Reading a Minibinder Interface on a Flavodoxin Domain

The surface that the binder covers combines a hydrophobic stretch of methionine, leucine and aromatic side chains with polar loops and several arginines. It belongs to a flavodoxin domain-containing protein from Brevibacterium, and the binder is a 68-residue miniprotein with three helices.

Target sequence: MPWHIVHSSKHGTARSYAEILAADLGTGAHPLADPAPAGAPVILVAPIYAGRIPGLAELRRRSGEPAAAVLVGLMPIDSSRRAEVARAHLGDTPVFQVPGRIRWAELGLRERVMMHTLGAITRLRRRRTATDEQFLALLGTDSGAVDPAALDPVRAWAERARR

Starting binder: SRLRVFLKLLAFILAGDGDDDDDPVSRAIFFFFEYLFYASDGDGDDEEAEEDIERLFERYFARYARRQ

Structure prediction before any mutation:
């Protein structure tokens, strides 16, 4: 059976990674609404943030457990904490983390005001943590990009795991 | 909504401007930062993400409301 690559985003970074991975594996990328062929192995490509993996519950309901997950982390910070979140949701299912991107122009004016307000508060704190300094360094600065090379371990795994 | 989560975060910052070993304020700010960029990066699923993050912040705030 060919791989069924599923993404939980219509226009986001997860969709971009799903499209690249699908091309590398000679298959298509699909939104969650597309049913997987019976018995097809599924790879979920989804964001991970704030203790959740959007789309995982819906995937389970429609298609059962994914064979692997590719998780887009927006920040390089605390990849071990993201791994713990992934394990809590997915157990021993293979998980791969790929970098996300930060584009400030994609925020609306209201959201940019909120973020700069939090920046001002953070700068005024008497004691700032390493997390605070990382936040301040990212404030107002675009960073990251879709990194096709980050999918190399996923492709290698998928080729070995063919069923 | 995003505004409601933000106002809850501001209230948490004002109430919890502490010197805890854990420093939950820094983590809450960073969670909100991640949330906003994820919500802006997707199309059409913002309300579901907002509901989940509101529940996370509610659990987070309840944990620190007693100040053990």
């Amino acid at each position: 059976m060919p791989w069924h690559i599923v993404h939980s985003s219509k226009h986001g970074t997860a969709r971009s990674y799903a499209e690249i991975l699908a091309a590398d594996l000679g298959t298509g990328a699909h939104p969650l609404a597309d049913p997987a062929p019976a018995g097809a192995p599924v790879i979920l490509v989804a964001p991970i943030y704030a203790g959740r993996i959007p789309g995982l519950a819906e995937l389970r309901r429609r298609s059962g457990e994914p064979a692997a997950a590719v998780l887009v982390g927006l920040m390089p910070i605390d990849s071990s904490r993201r791994a713990e979140v992934a394990r809590a949701h997915l157990g021993d299912t293979p998980v791969f983390q790929v970098p996300g991107r930060i584009r400030w122009a994609e925020l609306g004016l209201r959201e940019r005001v909120m973020m700069h307000t939090l920046g001002a508060i953070t700068r005024l704190r008497r004691r700032r943590t390493a997390t605070d300094e990382q936040f301040l360094a990212l404030l107002g600065t675009d960073s990251g990009a879709v990194d096709p090379a980050a999918l190399d371990p996923v492709r290698a795994w998928a080729e070995r795991a063919r069923r | 909504s995003r505004l409601r989560v933000f106002l809850k975060l501001l209230a948490f910052i004002l109430a919890g401007d502490g010197d805890d070993d854990d420093d939950p304020v820094s983590r809450a700010i960073f969670f909100f930062f991640e949330y906003l960029f994820y919500a802006s990066d997707g199309d059409g699923d913002d309300e579901e993400a907002e509901e989940d993050i509101e529940r996370l912040f509610e659990r987070y705030f309840a944990r620190y409301a007693r100040r053990q």

All structures and binding outcomes here come from computation, and none has been measured. Each mutant is made from, and compared with, the template, the best binder so far, initially the starting sequence. Mutations always refer to the binder.

1. Q: What does p.Arg2His + p.Phe33Leu + p.Phe37Glu + p.Asp43Thr do? A: Predicted affinity decreases sharply, and the mutant cannot be placed reliably. In the template, Arg2 pairs with target Glu111, while Phe33 and Phe37 on helix 2 rest against target Ile102 and Trp104. A charge at position 37 plausibly suits that hydrophobic patch poorly, but the mutations cannot be judged separately.

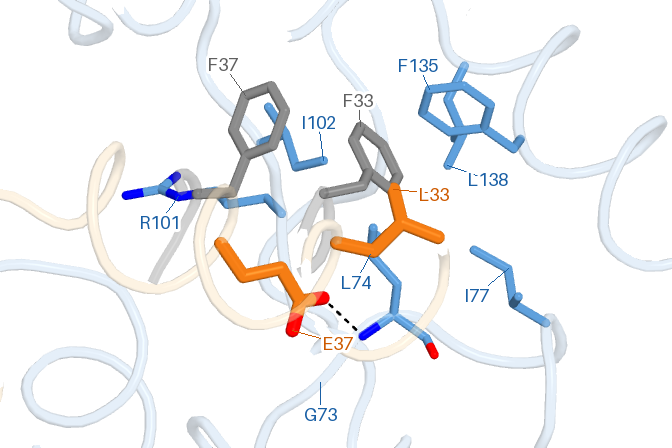
Close-up of p.Phe33Leu + p.Phe37Glu, with old side chains gray, new ones orange, and target residues, including Ile102 and Phe135, blue. Only one of the repeated predictions is pictured each time, with dashes for its possible hydrogen bonds; only those that persist from model to model count as bonds in the text.

2. Q: How does p.Leu10His, in helix 1, fare? A: Predicted affinity decreases greatly, with no dependable binding arrangement. Leu10 only grazes target Leu118 and Ile121, so its contacts do not explain so large an effect. Perhaps the more polar histidine disturbs the binder's own packing.

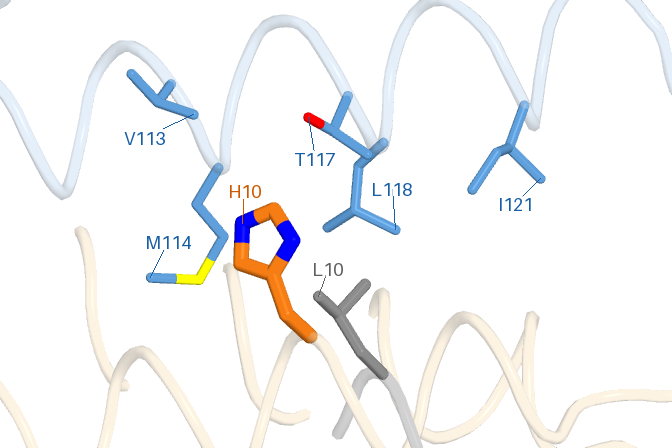
The mutation p.Leu10His, with target Leu118 and Ile121.

3. Q: What follows from p.Phe6Trp + p.Phe37Met + p.Gly42Thr + p.Asp52Val? A: Predicted affinity decreases. The binder shifts, and position 37 leaves target Ile102, Trp104 and Leu107 for Tyr49, Val72 and Gly73. Position 6 loses target Thr117 and Leu118, and Val52 cannot keep the salt bridge to target Arg52. Any of these losses could contribute.

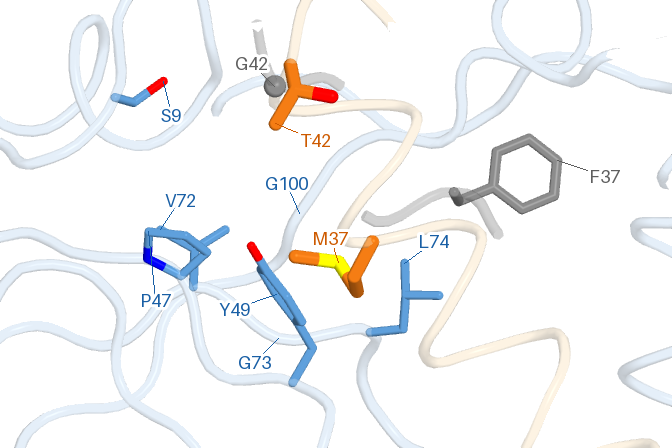
The mutations p.Phe37Met + p.Gly42Thr, with target Ser9, Tyr49 and Val72.

4. Q: What about p.Phe6Tyr alone? A: Predicted affinity decreases. This helix 1 ring still lies against target Met114, Thr117 and Leu118 and adds a hydrogen bond to Thr117, while binder Phe33 loses target Ile102. The new bond may not repay the cost of taking a hydroxyl out of water.

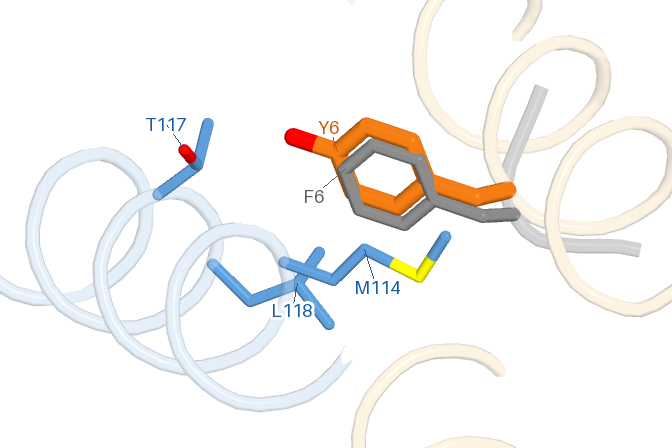
The mutation p.Phe6Tyr, with target Met114, Thr117 and Leu118.

5. Q: Where does p.Phe6Tyr + p.Asp41Glu + p.Asp43Arg + p.Ile53Val lead? A: To a decrease in predicted affinity. As the binder moves, Tyr6 abandons the patch around target Met114 for Arg110 and Glu111, and binder Leu3 and Leu9 lose their packing. Glu41 gains hydrogen bonding to target Ser9 but lacks the old salt bridge to target Arg101. The polar gains seem not to cover the losses.

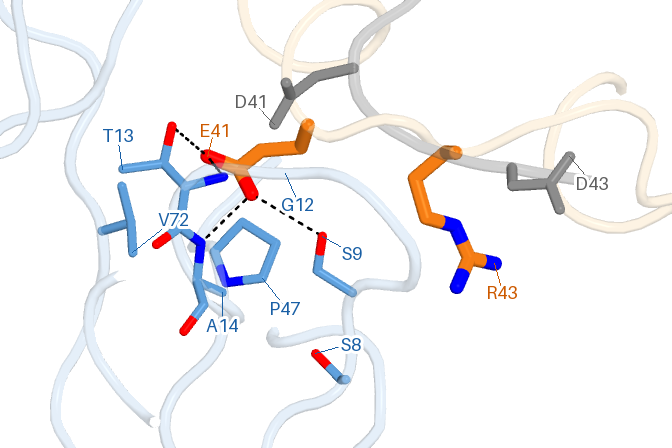
The mutations p.Asp41Glu + p.Asp43Arg, with target Ser8, Ser9 and Thr13.

6. Q: What happens with p.Leu9Gln + p.Asp23Glu + p.Phe33Leu + p.Tyr38Phe? A: Predicted affinity decreases. In an altered pose, position 9 lets go of target Leu118, position 23 swaps target Arg125 for Arg81, and Leu33 reaches only target Leu74 and Phe135. Lacking a hydroxyl, Phe38 loses hydrogen bonding to the target backbone at Ile48 and Val72. No single cause is isolated.

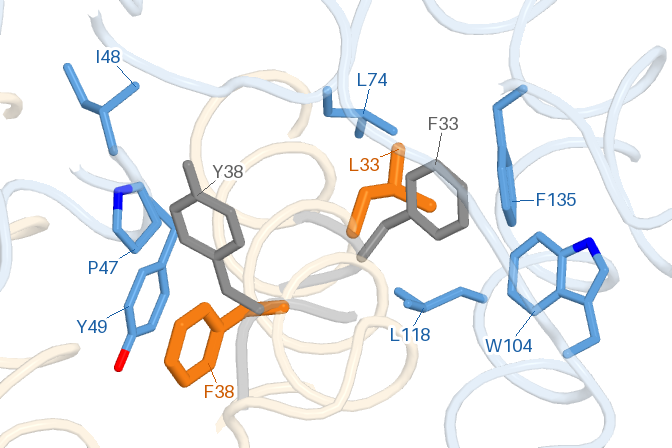
The mutations p.Phe33Leu + p.Tyr38Phe, with target Pro47, Tyr49, Leu74 and Phe135.

7. Q: How does p.Phe30Asp + p.Gly42Asp + p.Glu48Lys compare? A: Its predicted affinity decreases. Phe30, on helix 2, nestles among target Met75, Ile77, Thr131 and Phe135. Aspartate keeps only Phe135 and brings a negative charge near target Asp132, and the binder shifts. This probably outweighs the new hydrogen bond from Asp42 to target Ser9.

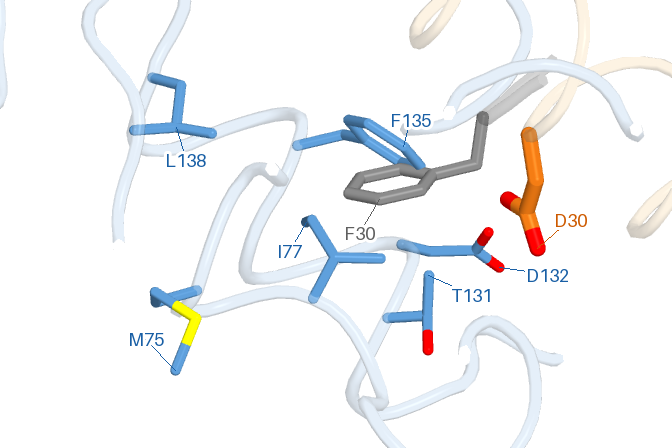
The mutation p.Phe30Asp, with target Met75, Asp132 and Phe135.

8. Q: What comes of p.Phe6Val + p.Asp23Glu + p.Asp41Glu? A: Predicted affinity decreases. The small Val6 retains only target Met114, and the lengthened acids lose their salt bridges to target Arg125 and Arg101 as the binder resettles. Both packing and charge pairing may be involved.

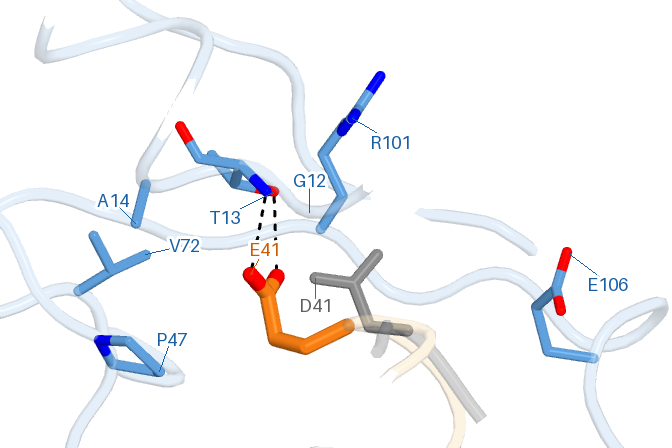
The mutation p.Asp41Glu, with target Thr13 and Arg101.

9. Q: What is the effect of p.Leu3Met? A: Predicted affinity is essentially unchanged, and the template stays. Near the start of helix 1, methionine keeps leucine's contact with target Met114 and also reaches target Arg110. Either hydrophobic side chain appears adequate.

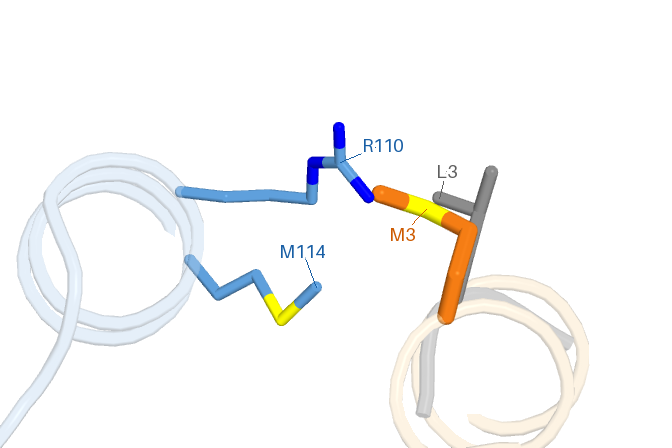
The mutation p.Leu3Met, with target Arg110 and Met114.

10. Q: And p.Asp23Phe + p.Phe32Ile + p.Glu48Arg + p.Ala49Leu? A: Predicted affinity decreases steeply, and no trustworthy complex emerges. The mutant gives up the acid that pairs with target Arg125 and the helix 2 ring that covers target Met114, Met115 and Leu118. Either could matter, as could the helix 3 changes at the fringe of the interface.

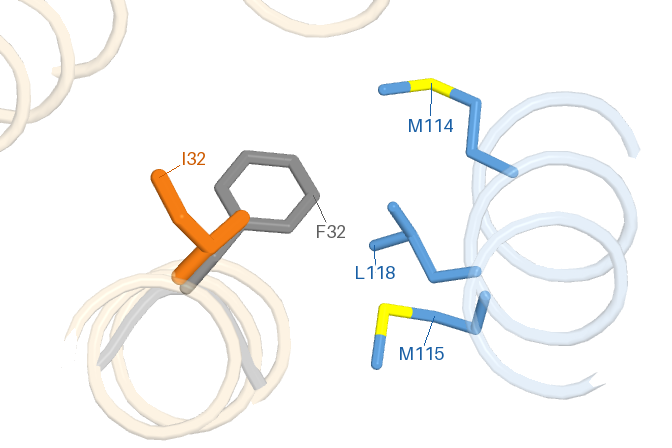
The mutation p.Phe32Ile, with target Met114, Met115 and Leu118.

11. Q: How does p.Asp22Ile fare? A: Predicted affinity increases, and this mutant becomes the template. Asp22, in the acidic loop before helix 2, has no lasting partner. Isoleucine leans on target Arg127 and Thr129, and its backbone hydrogen-bonds to target Arg125. The gain may come from fastening this loop to the target, although helix 2 contacts also rearrange.

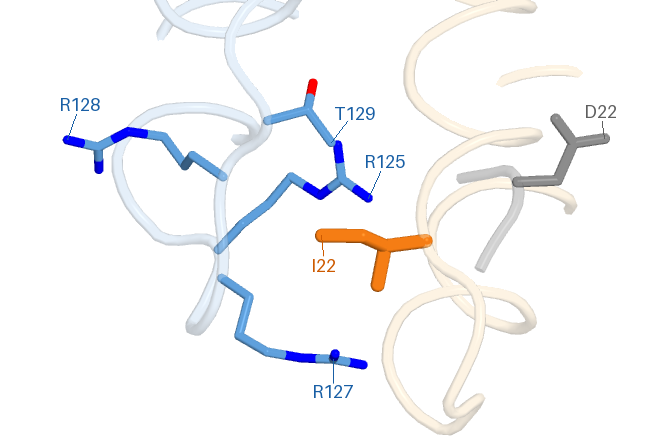
The mutation p.Asp22Ile, with the old binder overlaid on the new pose and target Arg125, Arg127 and Thr129.

12. Q: What does p.Asp41Glu do alone? A: Predicted affinity decreases sharply. Near the end of helix 2, glutamate preserves the hydrogen bonding to target Thr13 and the salt bridge to target Arg101. However, the binder shifts, with Leu3 losing target Met114 and Phe6 losing target Thr117 and Leu118. In this template, accommodating the longer side chain may cost packing elsewhere.

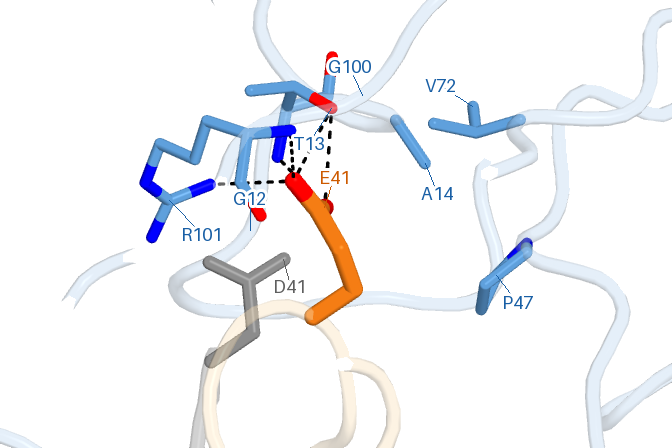
The mutation p.Asp41Glu, with target Gly12, Thr13 and Arg101.

13. Q: What follows from p.Leu36Gln? A: Predicted affinity holds about level, and the mutation is not kept. Glutamine sits against target Glu111 and Met115 as leucine does, suggesting that this partly polar spot beside helix 2 accepts an amide.

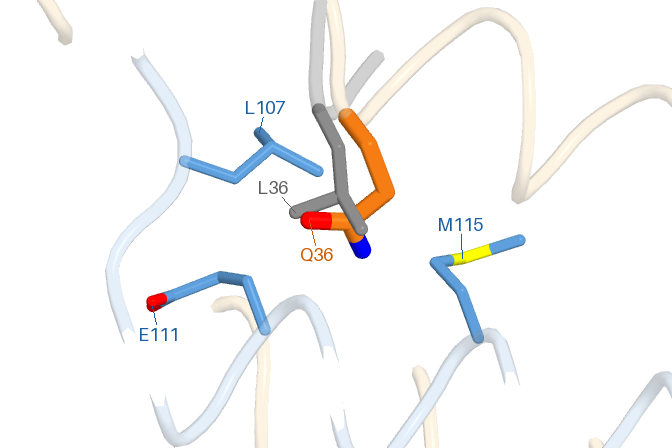
The mutation p.Leu36Gln, with target Glu111 and Met115.

14. Q: What about p.Phe33Val? A: Predicted affinity hardly moves, so the template keeps Phe33. Valine holds target Met115 and Phe135 but gives up the ring's other partners, including target Ile102 and Trp104. Binder Asp43 gains a hydrogen bond to the backbone of target Lys10, yet the contacts do not readily explain this tolerance.

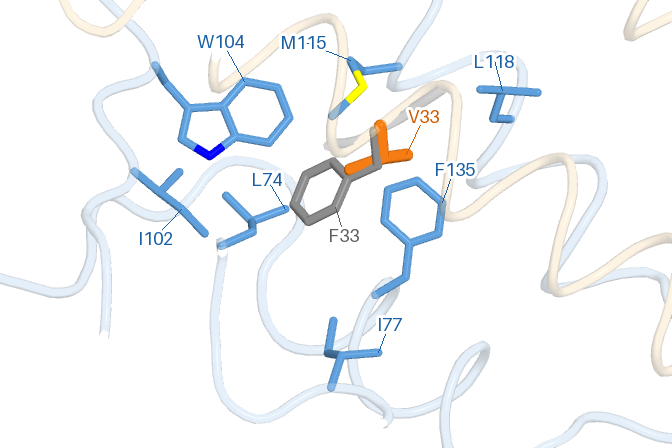
The mutation p.Phe33Val, with target Trp104, Met115 and Phe135.

15. Q: Where does p.Phe31Asp + p.Leu36Ile + p.Ile53Met lead? A: To an increase in predicted affinity, and all three mutations enter the template. Ile36 adds target Leu107 to its partners, Met53 on helix 3 reaches target Ala50, and position 31 stays against that alanine. Binder Arg27 also gains a salt bridge to target Asp78. Fuller hydrophobic packing is a plausible reason, though no mutation earns individual credit.

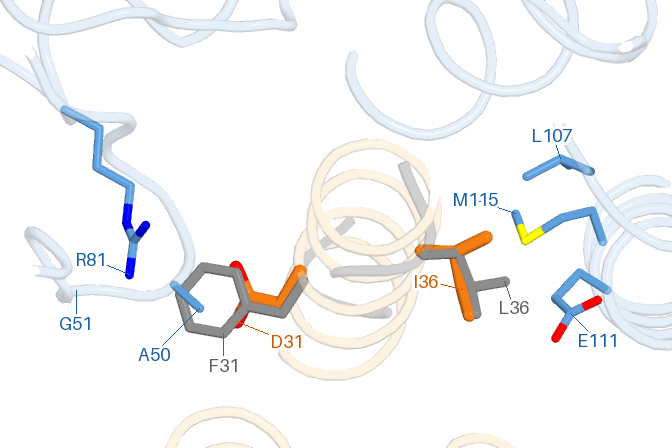
The mutations p.Leu36Ile + p.Phe31Asp, with target Ala50, Arg81 and Leu107.

16. Q: What happens with p.Gly42Tyr? A: Predicted affinity stays much the same, and the template stands. Glycine, at the end of helix 2, only brushes target Lys10 and His11, whereas tyrosine settles against target Ser8 and Pro54. Extra contact at this edge apparently adds little.

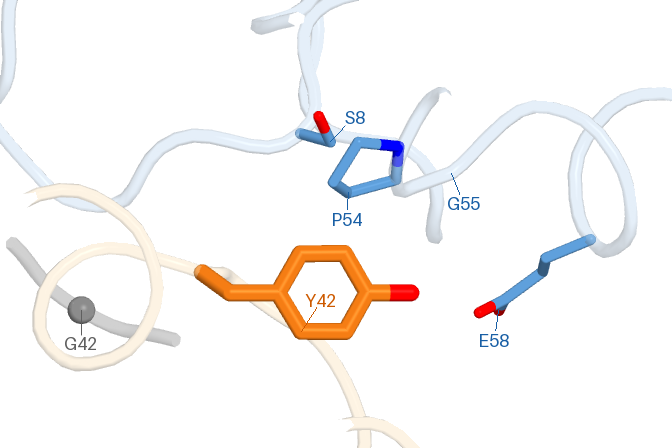
The mutation p.Gly42Tyr, with the old binder overlaid on the new pose and target Ser8 and Pro54.

17. Q: How does p.Arg27Gln + p.Asp41Glu + p.Gly42Ala + p.Asp52Glu compare? A: Predicted affinity increases, making this the template. Arg27 pairs with target Asp78 but crowds the like-charged target Arg81, to which neutral glutamine hydrogen-bonds instead. Glu41 keeps target Thr13, losing both the bridge to target Arg101 and an unfavorable approach to target Glu106. Glu52 touches target Arg52 without the former salt bridge, and Ala42 has no stable partner. Relief of repulsion may explain the gain, but the mutations are not separated.

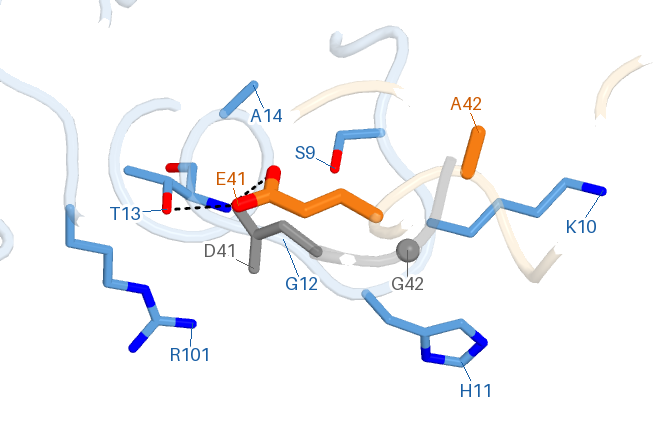
The mutations p.Asp41Glu + p.Gly42Ala, with target Lys10, Thr13 and Arg101.

18. Q: What comes of p.Arg2Lys + p.Ser26Ala + p.Asp31Glu + p.Phe37Arg? A: Predicted affinity decreases. Lys2 and Glu31 preserve salt bridges to target Glu111 and Arg81, so suspicion falls on the others. Ala26 cannot hydrogen-bond to target Arg125, Thr129 and Asp132 as serine does, and Arg37 loses target Trp104 and Leu107 while bringing positive charge near target Arg101.

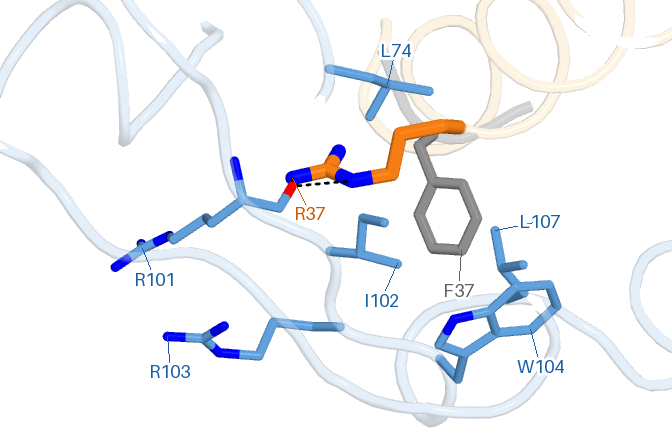
The mutation p.Phe37Arg, with target Arg101, Trp104 and Leu107.

The best design overall is mutant 17, with a large increase in predicted affinity over the start and a confidently modelled interface. It carries p.Asp22Ile + p.Arg27Gln + p.Phe31Asp + p.Leu36Ile + p.Asp41Glu + p.Gly42Ala + p.Asp52Glu + p.Ile53Met.

Final binder: SRLRVFLKLLAFILAGDGDDDIDPVSQAIFDFFEYIFYASEADGDDEEAEEEMERLFERYFARYARRQ

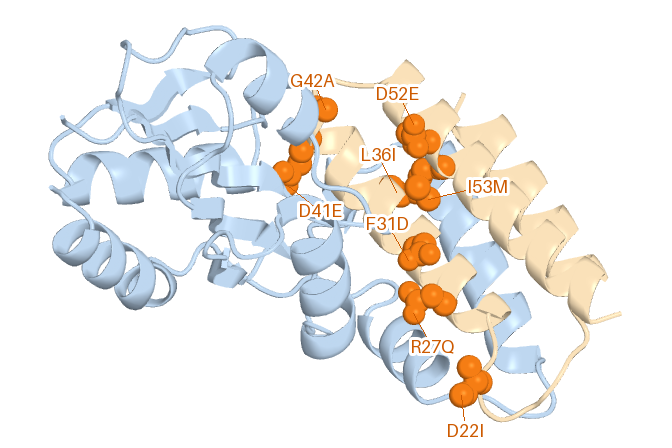
The whole final complex, with the target pale blue, the binder pale orange, and side chains that differ from the start as orange spheres.

What does this target want from a binder? The predictions favor a hydrophobic face on helix 2, with Phe30, Phe32, Ile36, Phe37 and Tyr38 covering the surface around target Tyr49, Trp104, Met115 and Phe135, although those aromatic residues are changed only alongside others. Position 33 tolerates valine, and position 36 glutamine. On helix 1, single mutations favor phenylalanine over tyrosine at position 6 and leucine over histidine at position 10.

Around this core, the predictions favor a small hydrogen-bonding residue at position 26, an acid at 23 for target Arg125, and a neutral amide at 27 with an acid at 31 near target Arg81. Isoleucine is preferred to aspartate at 22, although in the final model it is binder Asp20 that meets target Arg127. Position 41 offers an acid to target Thr13, with a length that depends on context: glutamate is very costly alone, yet belongs to the best combination. The designs with higher predicted affinity avoid charges at positions 30 and 37, limit like charges across the interface, and keep helix 1 seated on target Met114 and Leu118.